# Fitting a nanobody to a YmaF-like protein

The starting design is a nanobody that sits against strands and loops of a YmaF-like protein from Fonticella tunisiensis.

Target: MICGHTHYYEGITSCEHGHVHGFAGFTSYAPDTPGHVHYIRGVTTYNNGHVHEYCFYTCPAVPLPGGGHTHLIKGKTAYAAGHIHRMKVYSSDEIM

Starting design: DVQLVESGGGLVQPGGSLRLSCAASESLSSISLIAWYRQGPGEQRELVAVIAKNGVALYADSVKGRFTISRDNAKNMVYLLMSNLRPEDTAVYYCNRRRRDPWGQGTQVTVSS

Modelled complex:
């Protein structure tokens, strides 16, 4: 049985060196305890001849009006092609 | 509002295959997630699979390796290909964007000899 829940996220990175990348994925699973976090790991879209890998934890759960919760996803990609991009989006509500 | 209509259910023998269809009333390219859920007799509705607009998919452990979710944006269709079906897969299957959205009629899948 799957324990816990996941979230979907998608977005566009900061503009660095004249370009952006898209990103999307599902977080790790985690139990719905107060203040929990999830782990994200993935690869951006291919733009300007390269991609960026990323992996980091979300911010803690933030309750939504009417129930459920979201997470702020804020972090940096790995270095590629001599630079990084920043990621900042809110996830979907929980998927279980 | 987007309307989603399920079809393709039926009676199938154990080990058989079936493809369910989820027809969208508007362009799939504007829809972030579409998921298949199922509800067996006396059971709670459970997530089966979900697909994002970029094609990334996620599966319940009970169906991993046997079911494949896919989307065809040109036809505004999301599919659930079910292989190696078991009696415990018997359920009404639903597609939906969000748990809070109205549920459709569903499509019955019955796996029995």

The binder's Leu33 in CDR1 and Val50, Val56 and Leu58 in CDR2 gather around target Phe26. Binder Leu33 and Ala52 meet target Tyr8, while binder Ser32 and Lys53 make polar contacts with target Glu10.

Edited residues always belong to the binder, and numbering is sequential along each chain, not an antibody scheme. The structures are computed, so every effect on binding is a prediction rather than a measurement.

## 1. Position 58

Problem: Leu58 rests against target Phe26. Does asparagine in place of Leu58 strengthen the binder's hold?

Solution: No, predicted binding gets far weaker, and the candidate has no reliable pose. A polar amide probably suits the aromatic ring poorly.

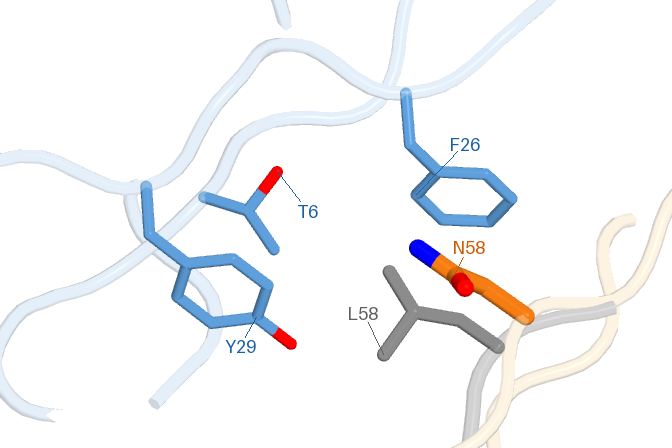
Asparagine (orange) in place of Leu58 (gray), with target Thr6, Phe26 and Tyr29 (blue). These views use one predicted model apiece and draw its polar contacts as dashes; the discussion ignores those that don't recur across predictions.

## 2. Position 56

Problem: Val56 also touches target Phe26. With isoleucine in place of Val56, does the nanobody bind more or less avidly?

Solution: More avidly, the prediction suggests, and this becomes the working design. Ile56 reaches target Ala24 as well as Phe26. The added packing may outweigh the loss of binder Lys53's salt bridge to target Glu10.

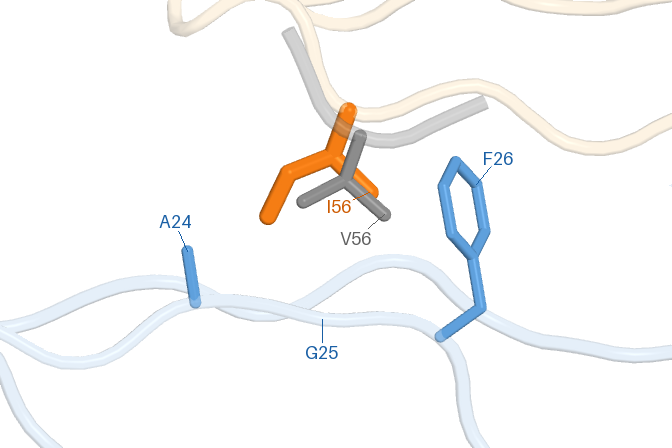
Isoleucine in place of Val56, with target Ala24, Gly25 and Phe26.

## 3. Positions 52, 99 and 100

Problem: Ala52 touches target Tyr8. In CDR3, Arg99 meets target Met96, while Arg100 touches target Gly67 and pairs with target Glu94. Which way does affinity move with proline in place of Ala52, valine in place of Arg99 and leucine in place of Arg100?

Solution: Sharply downward, by prediction. No convincing pose emerges. Proline could distort CDR2, and losing the arginines could weaken charge attraction, but the effects cannot be separated.

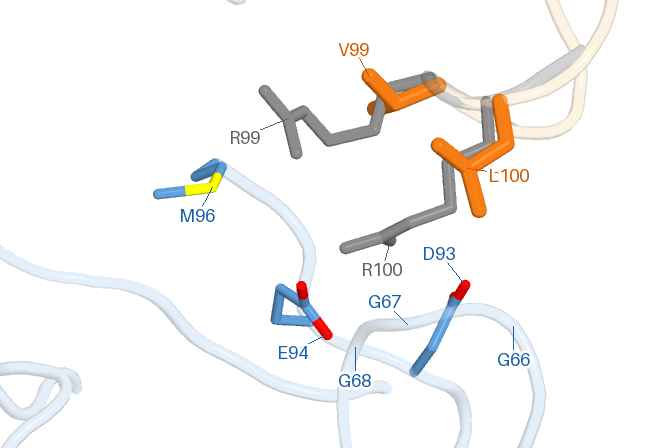
Leucine and valine in place of Arg100 and Arg99, overlaid on the earlier pose, with target Gly67, Glu94 and Met96.

## 4. Position 100

Problem: Arg100 lies against target Gly67 and forms a salt bridge with target Glu94. Might methionine in place of Arg100 reduce the hold?

Solution: Yes, the modelled hold is reduced. Methionine finds no lasting contact, suggesting that length without charge is insufficient here.

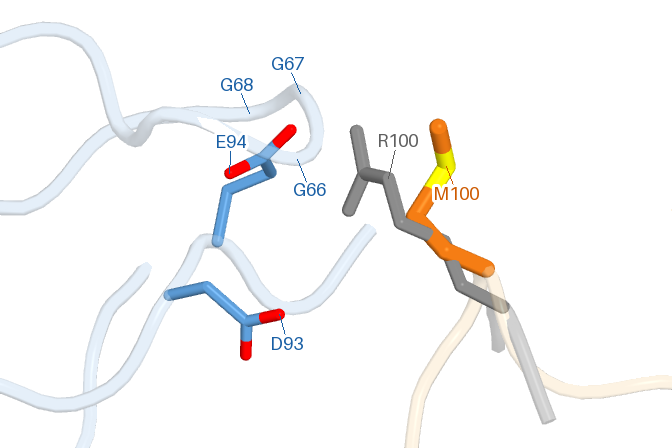
Methionine in place of Arg100, with target Gly67, Asp93 and Glu94.

## 5. Position 53

Problem: Lys53 now only grazes target Glu10. Does tyrosine in place of Lys53 strengthen binding?

Solution: No, predicted binding stays roughly where it was, and the edit is not kept. Tyrosine hydrogen-bonds to and leans on target Glu10, and binder Arg99 gains a salt bridge to target Glu94, yet these contacts bring no clear benefit.

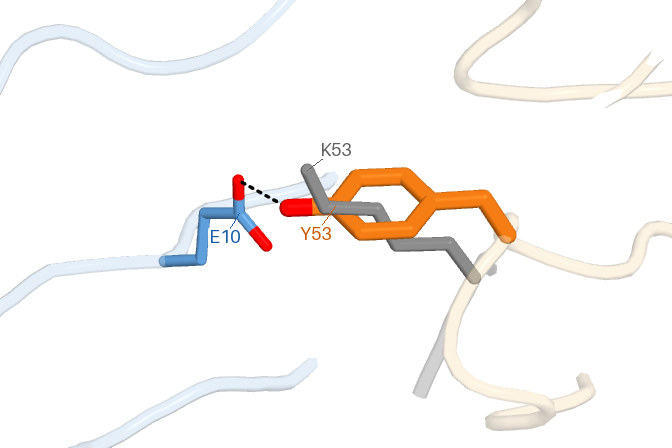
Tyrosine in place of Lys53, with target Glu10.

## 6. Position 58

Problem: Leu58 contacts target Phe26. With valine in place of Leu58, is binding more or less avid?

Solution: Far less avid, by prediction. The candidate cannot be placed reliably. Valine is hydrophobic too, but perhaps too short to reach the ring well.

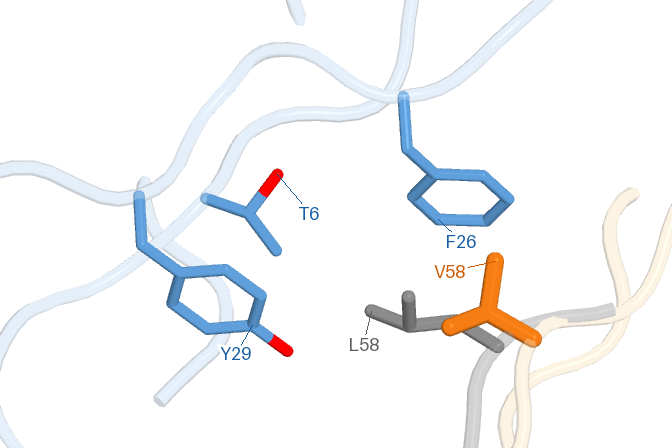
Valine in place of Leu58, with target Thr6, Phe26 and Tyr29.

## 7. Position 58

Problem: Which way does affinity move with alanine in place of Leu58, the neighbour of target Phe26?

Solution: Predicted affinity falls steeply, and no dependable pose remains. A lone methyl group probably leaves the ring poorly covered.

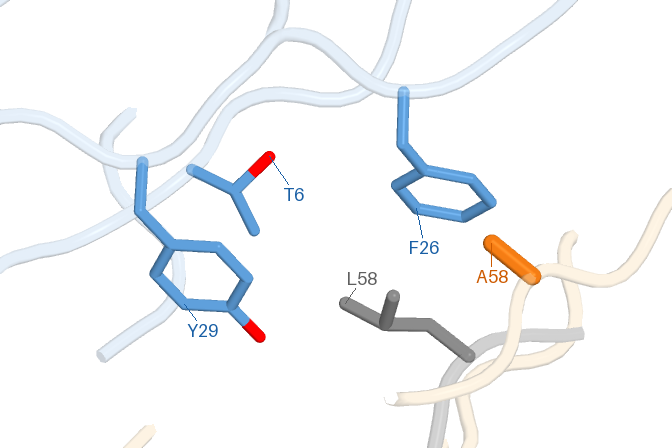
Alanine in place of Leu58, with target Thr6, Phe26 and Tyr29.

## 8. Position 33

Problem: Leu33 nestles among target Tyr8, Phe26 and Ile95. Does isoleucine in place of Leu33 loosen the hold?

Solution: No, the computed hold becomes firmer, and the working design takes the edit. Ile33 keeps the same partners. Binder Ser32 now meets target Tyr8, binder Ala52 meets target Phe26, and binder Lys53 regains its salt bridge. Branching nearer the backbone may help these neighbours settle.

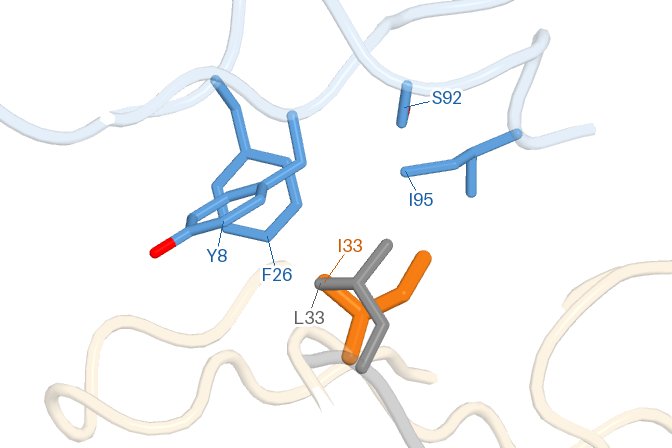
Isoleucine in place of Leu33, with target Tyr8, Phe26 and Ile95.

## 9. Position 57

Problem: Ala57 has no consistent contact with the target. Does threonine in place of Ala57 strengthen binding?

Solution: No, predicted binding is about the same, so alanine stays. Threonine merely brushes target Phe26. Binder Ile56 and Arg100 gain packing while binder Ile33 and Ala52 lose it, changes that may cancel.

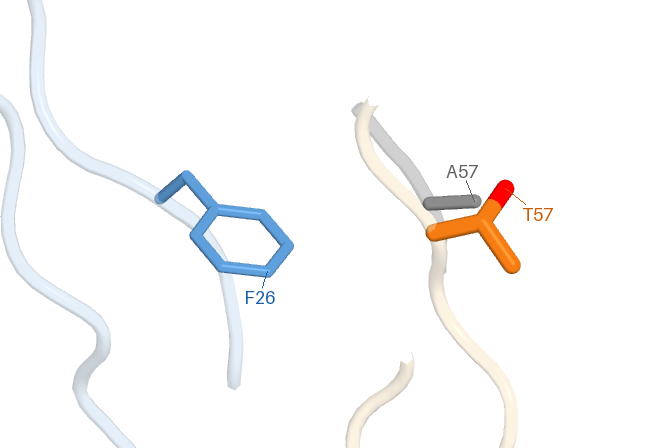
Threonine in place of Ala57, with target Phe26.

## 10. Position 58

Problem: Leu58 leans on target Phe26. With arginine in place of Leu58, does the nanobody bind more or less avidly?

Solution: Less avidly, in the model. Arginine lies against target Phe26 and Tyr29 and hydrogen-bonds to the backbone of target Phe26 and Thr27. Binder Arg99 trades its salt bridge for a backbone hydrogen bond. Placing a charge among aromatic rings may cost more than the new bonds repay.

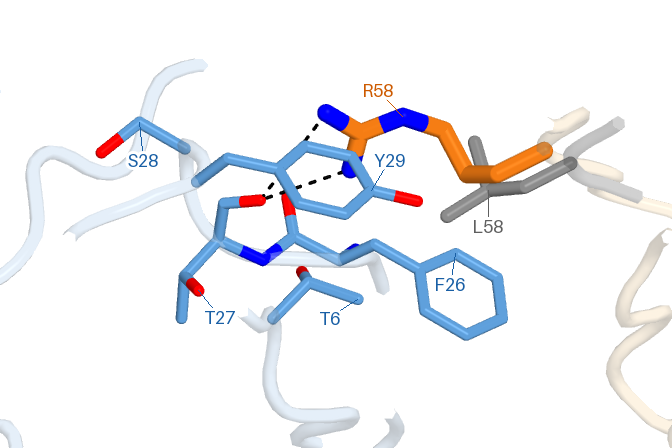
Arginine in place of Leu58, with target Phe26, Thr27 and Tyr29.

## 11. Positions 33, 53 and 56

Problem: Ile33 touches target Tyr8, Phe26 and Ile95; Lys53 pairs with target Glu10; Ile56 meets target Phe26. Where does affinity go with leucine in place of Ile33, serine in place of Lys53 and arginine in place of Ile56?

Solution: Downward, as computed. Leu33 loses target Phe26, Ser53 cannot form the salt bridge, and Arg56 only skims the strand. Any of these could contribute.

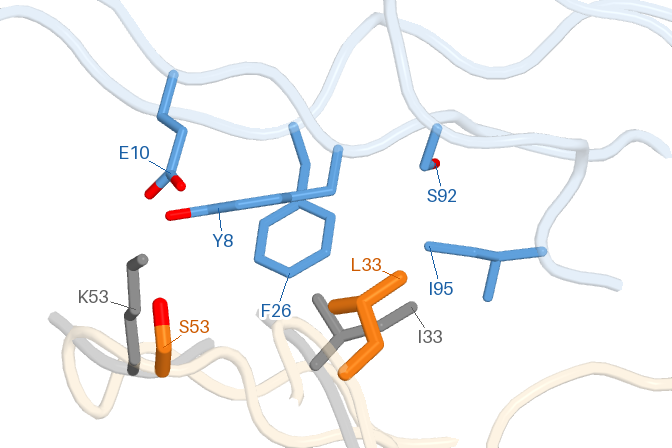
Leucine and serine in place of Ile33 and Lys53, with target Tyr8, Glu10, Phe26 and Ile95.

## 12. Position 98

Problem: Arg98 lightly touches target Asp93. Might glutamate in place of Arg98 reduce the hold?

Solution: Yes, the predicted hold is reduced. Glutamate puts a negative charge near target Asp93. Repulsion probably outweighs binder Arg100's new bonds to that aspartate and the backbone of target Gly67.

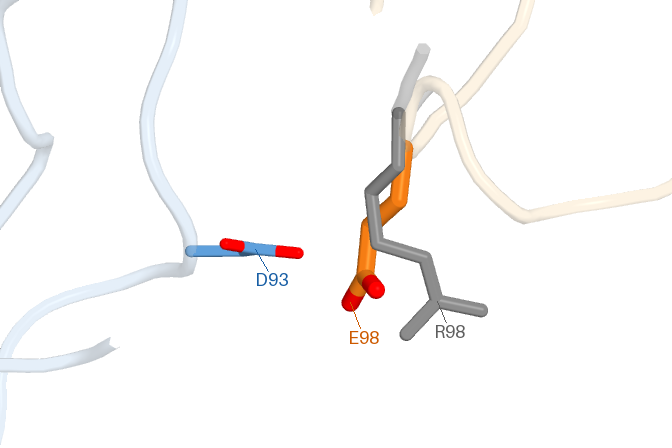
Glutamate in place of Arg98, with target Asp93.

## 13. Position 100

Problem: Arg100 meets target Gly67 and pairs with target Glu94. Does threonine in place of Arg100 strengthen binding?

Solution: No, modelled binding gets weaker. Threonine only grazes target Asp93. Like methionine, it lacks the positive charge this acidic stretch seems to prefer.

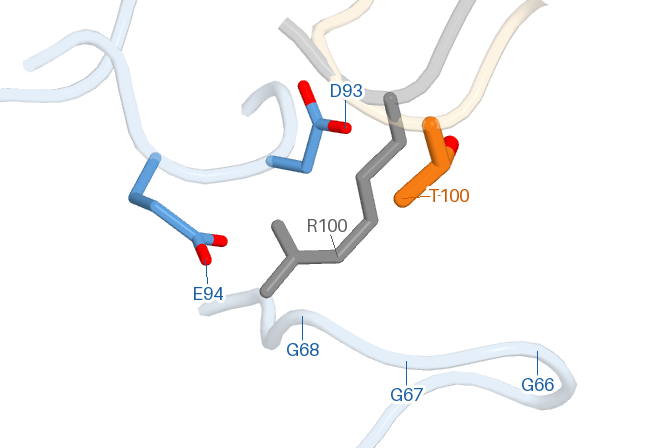
Threonine in place of Arg100, with target Gly67, Asp93 and Glu94.

## 14. Position 58

Problem: Leu58 sits against target Phe26. With phenylalanine in place of Leu58, is binding more or less avid?

Solution: Much less avid, the model suggests. The ring reaches target Thr6, Phe26 and Tyr29, but despite some gains nearby, binder Ser32, Ile33 and Lys53 lose contacts. The extra bulk may shift how the binder sits.

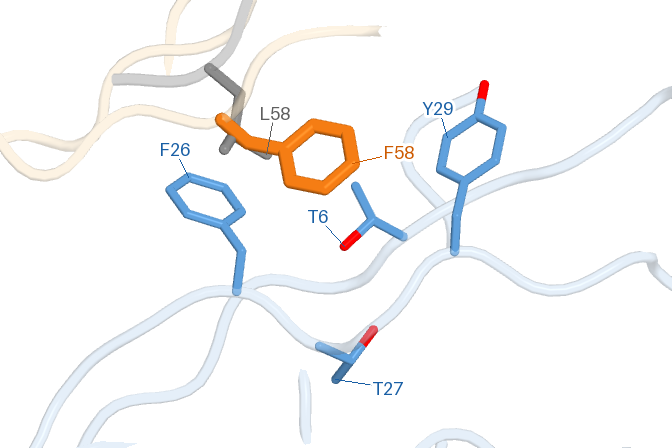
Phenylalanine in place of Leu58, with target Thr6, Phe26 and Tyr29.

## 15. Position 58

Problem: Leu58 still touches target Phe26. Now that the working design carries Ile33, which way does affinity move with alanine in place of Leu58?

Solution: Far downward again, by prediction, with no trustworthy pose. Ile33 apparently cannot compensate for the missing leucine.

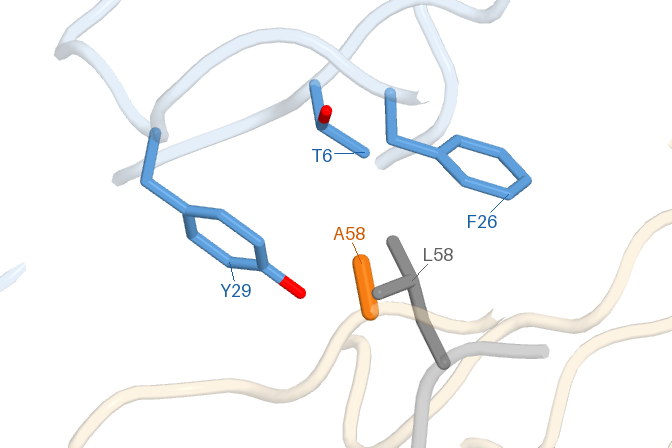
Alanine in place of Leu58, with target Thr6, Phe26 and Tyr29.

## 16. Positions 53, 54 and 57

Problem: Lys53 pairs with target Glu10, Asn54 brushes target Tyr8 and Ala24, and Ala57 lacks a stable partner. Do arginine in place of Lys53, threonine in place of Asn54 and threonine in place of Ala57 reduce the hold?

Solution: No, the predicted hold becomes far firmer, and all three enter the working design. Arg53 adds packing to the salt bridge. Thr54 hydrogen-bonds to target Tyr8 and presses against target Glu10 and Ala24, while Thr57 skims target Phe26. Since Thr57 alone changed little, the gain probably involves Arg53, Thr54 or both.

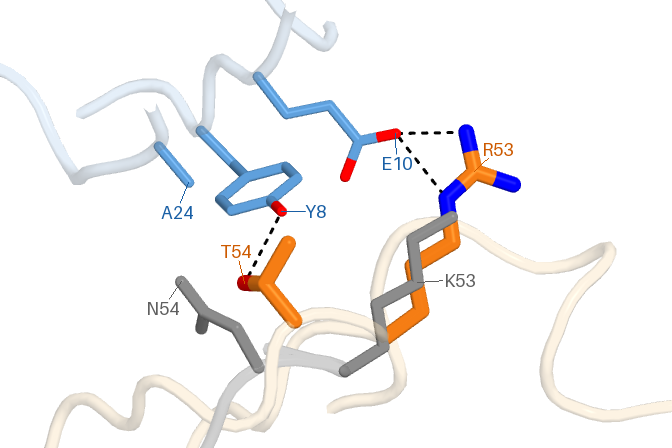
Threonine and arginine in place of Asn54 and Lys53, with target Tyr8, Glu10 and Ala24.

## 17. Positions 33, 57 and 99

Problem: Ile33 touches target Tyr8 and Ile95, Thr57 grazes target Phe26, and Arg99 meets target Met96. Do leucine in place of Ile33, tryptophan in place of Thr57 and lysine in place of Arg99 strengthen binding?

Solution: No, computed binding gets weaker. Leu33 and Trp57 add no contacts, Lys99 only brushes target Glu94 and Met96, and binder Ser32 loses target Tyr8. Looser packing may be responsible, though no single edit can be blamed.

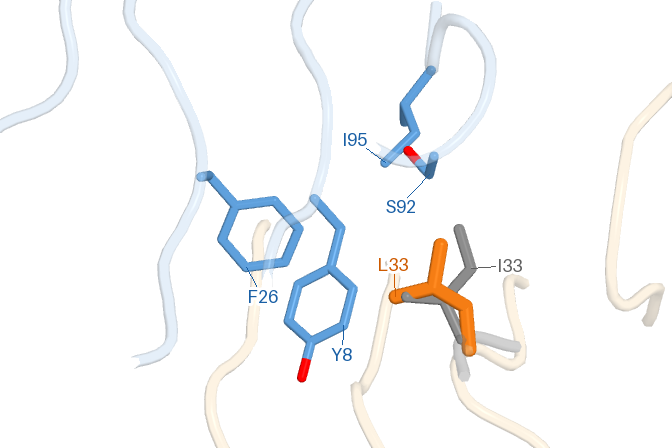
Leucine in place of Ile33, with target Tyr8, Phe26 and Ile95.

## 18. Position 58

Problem: Leu58 adjoins target Phe26. With tyrosine in place of Leu58, does the nanobody bind more or less avidly?

Solution: Far less avidly, by prediction. Tyrosine touches target Phe26 and Tyr29, but binder Ile56 loses target Tyr8 and Gly25. Again, a large ring seems to displace its neighbours.

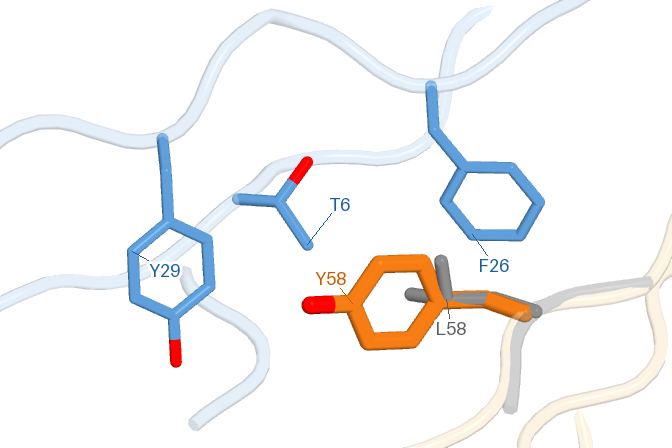
Tyrosine in place of Leu58, with target Thr6, Phe26 and Tyr29.

## 19. Position 54

Problem: Thr54 hydrogen-bonds to target Tyr8 and rests on target Glu10 and Ala24. Which way does affinity move with aspartate in place of Thr54?

Solution: Downward, in the model. Aspartate loses the hydrogen bond and scarcely reaches target Tyr8 and Ala24. Target Glu10 may also repel it.

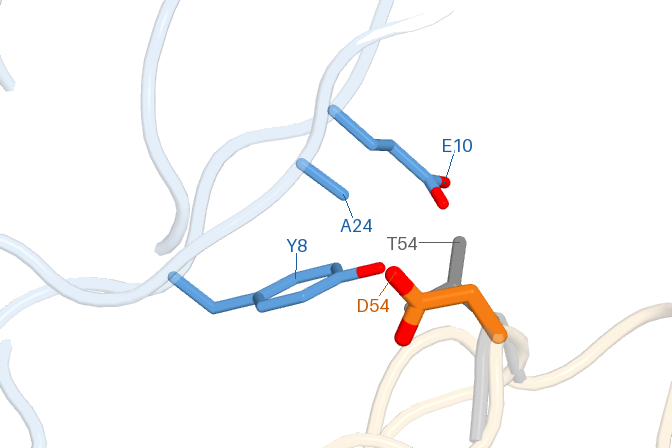
Aspartate in place of Thr54, with target Tyr8, Glu10 and Ala24.

## What this target wants

The best design is candidate 16, which carries Ile33, Arg53, Thr54, Ile56 and Thr57. Its interface is modelled with confidence, and it is predicted to bind far better than the start.

Final design: DVQLVESGGGLVQPGGSLRLSCAASESLSSISIIAWYRQGPGEQRELVAVIARTGITLYADSVKGRFTISRDNAKNMVYLLMSNLRPEDTAVYYCNRRRRDPWGQGTQVTVSS

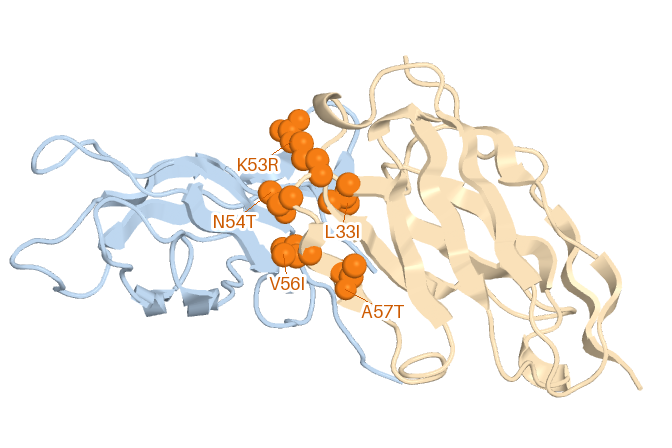
The final complex, with the target pale blue, the binder pale orange and side chains that differ from the start as orange spheres.

The predictions favor closely fitted aliphatic side chains around target Tyr8 and Phe26: isoleucine at binder positions 33 and 56, and especially leucine at 58, supported by binder Val50 and Ala52. Near target Glu10, they favor binder Arg53 together with Thr54, combining a salt bridge with a hydrogen bond to target Tyr8. They also favor keeping the CDR3 arginines at 98 to 100, near the target's acidic tail and Gly67.

They argue against smaller, polar, charged or aromatic replacements for binder Leu58, negative charge at binder positions 54 and 98, and neutral side chains at 100. Extra contacts alone do not ensure better predicted binding.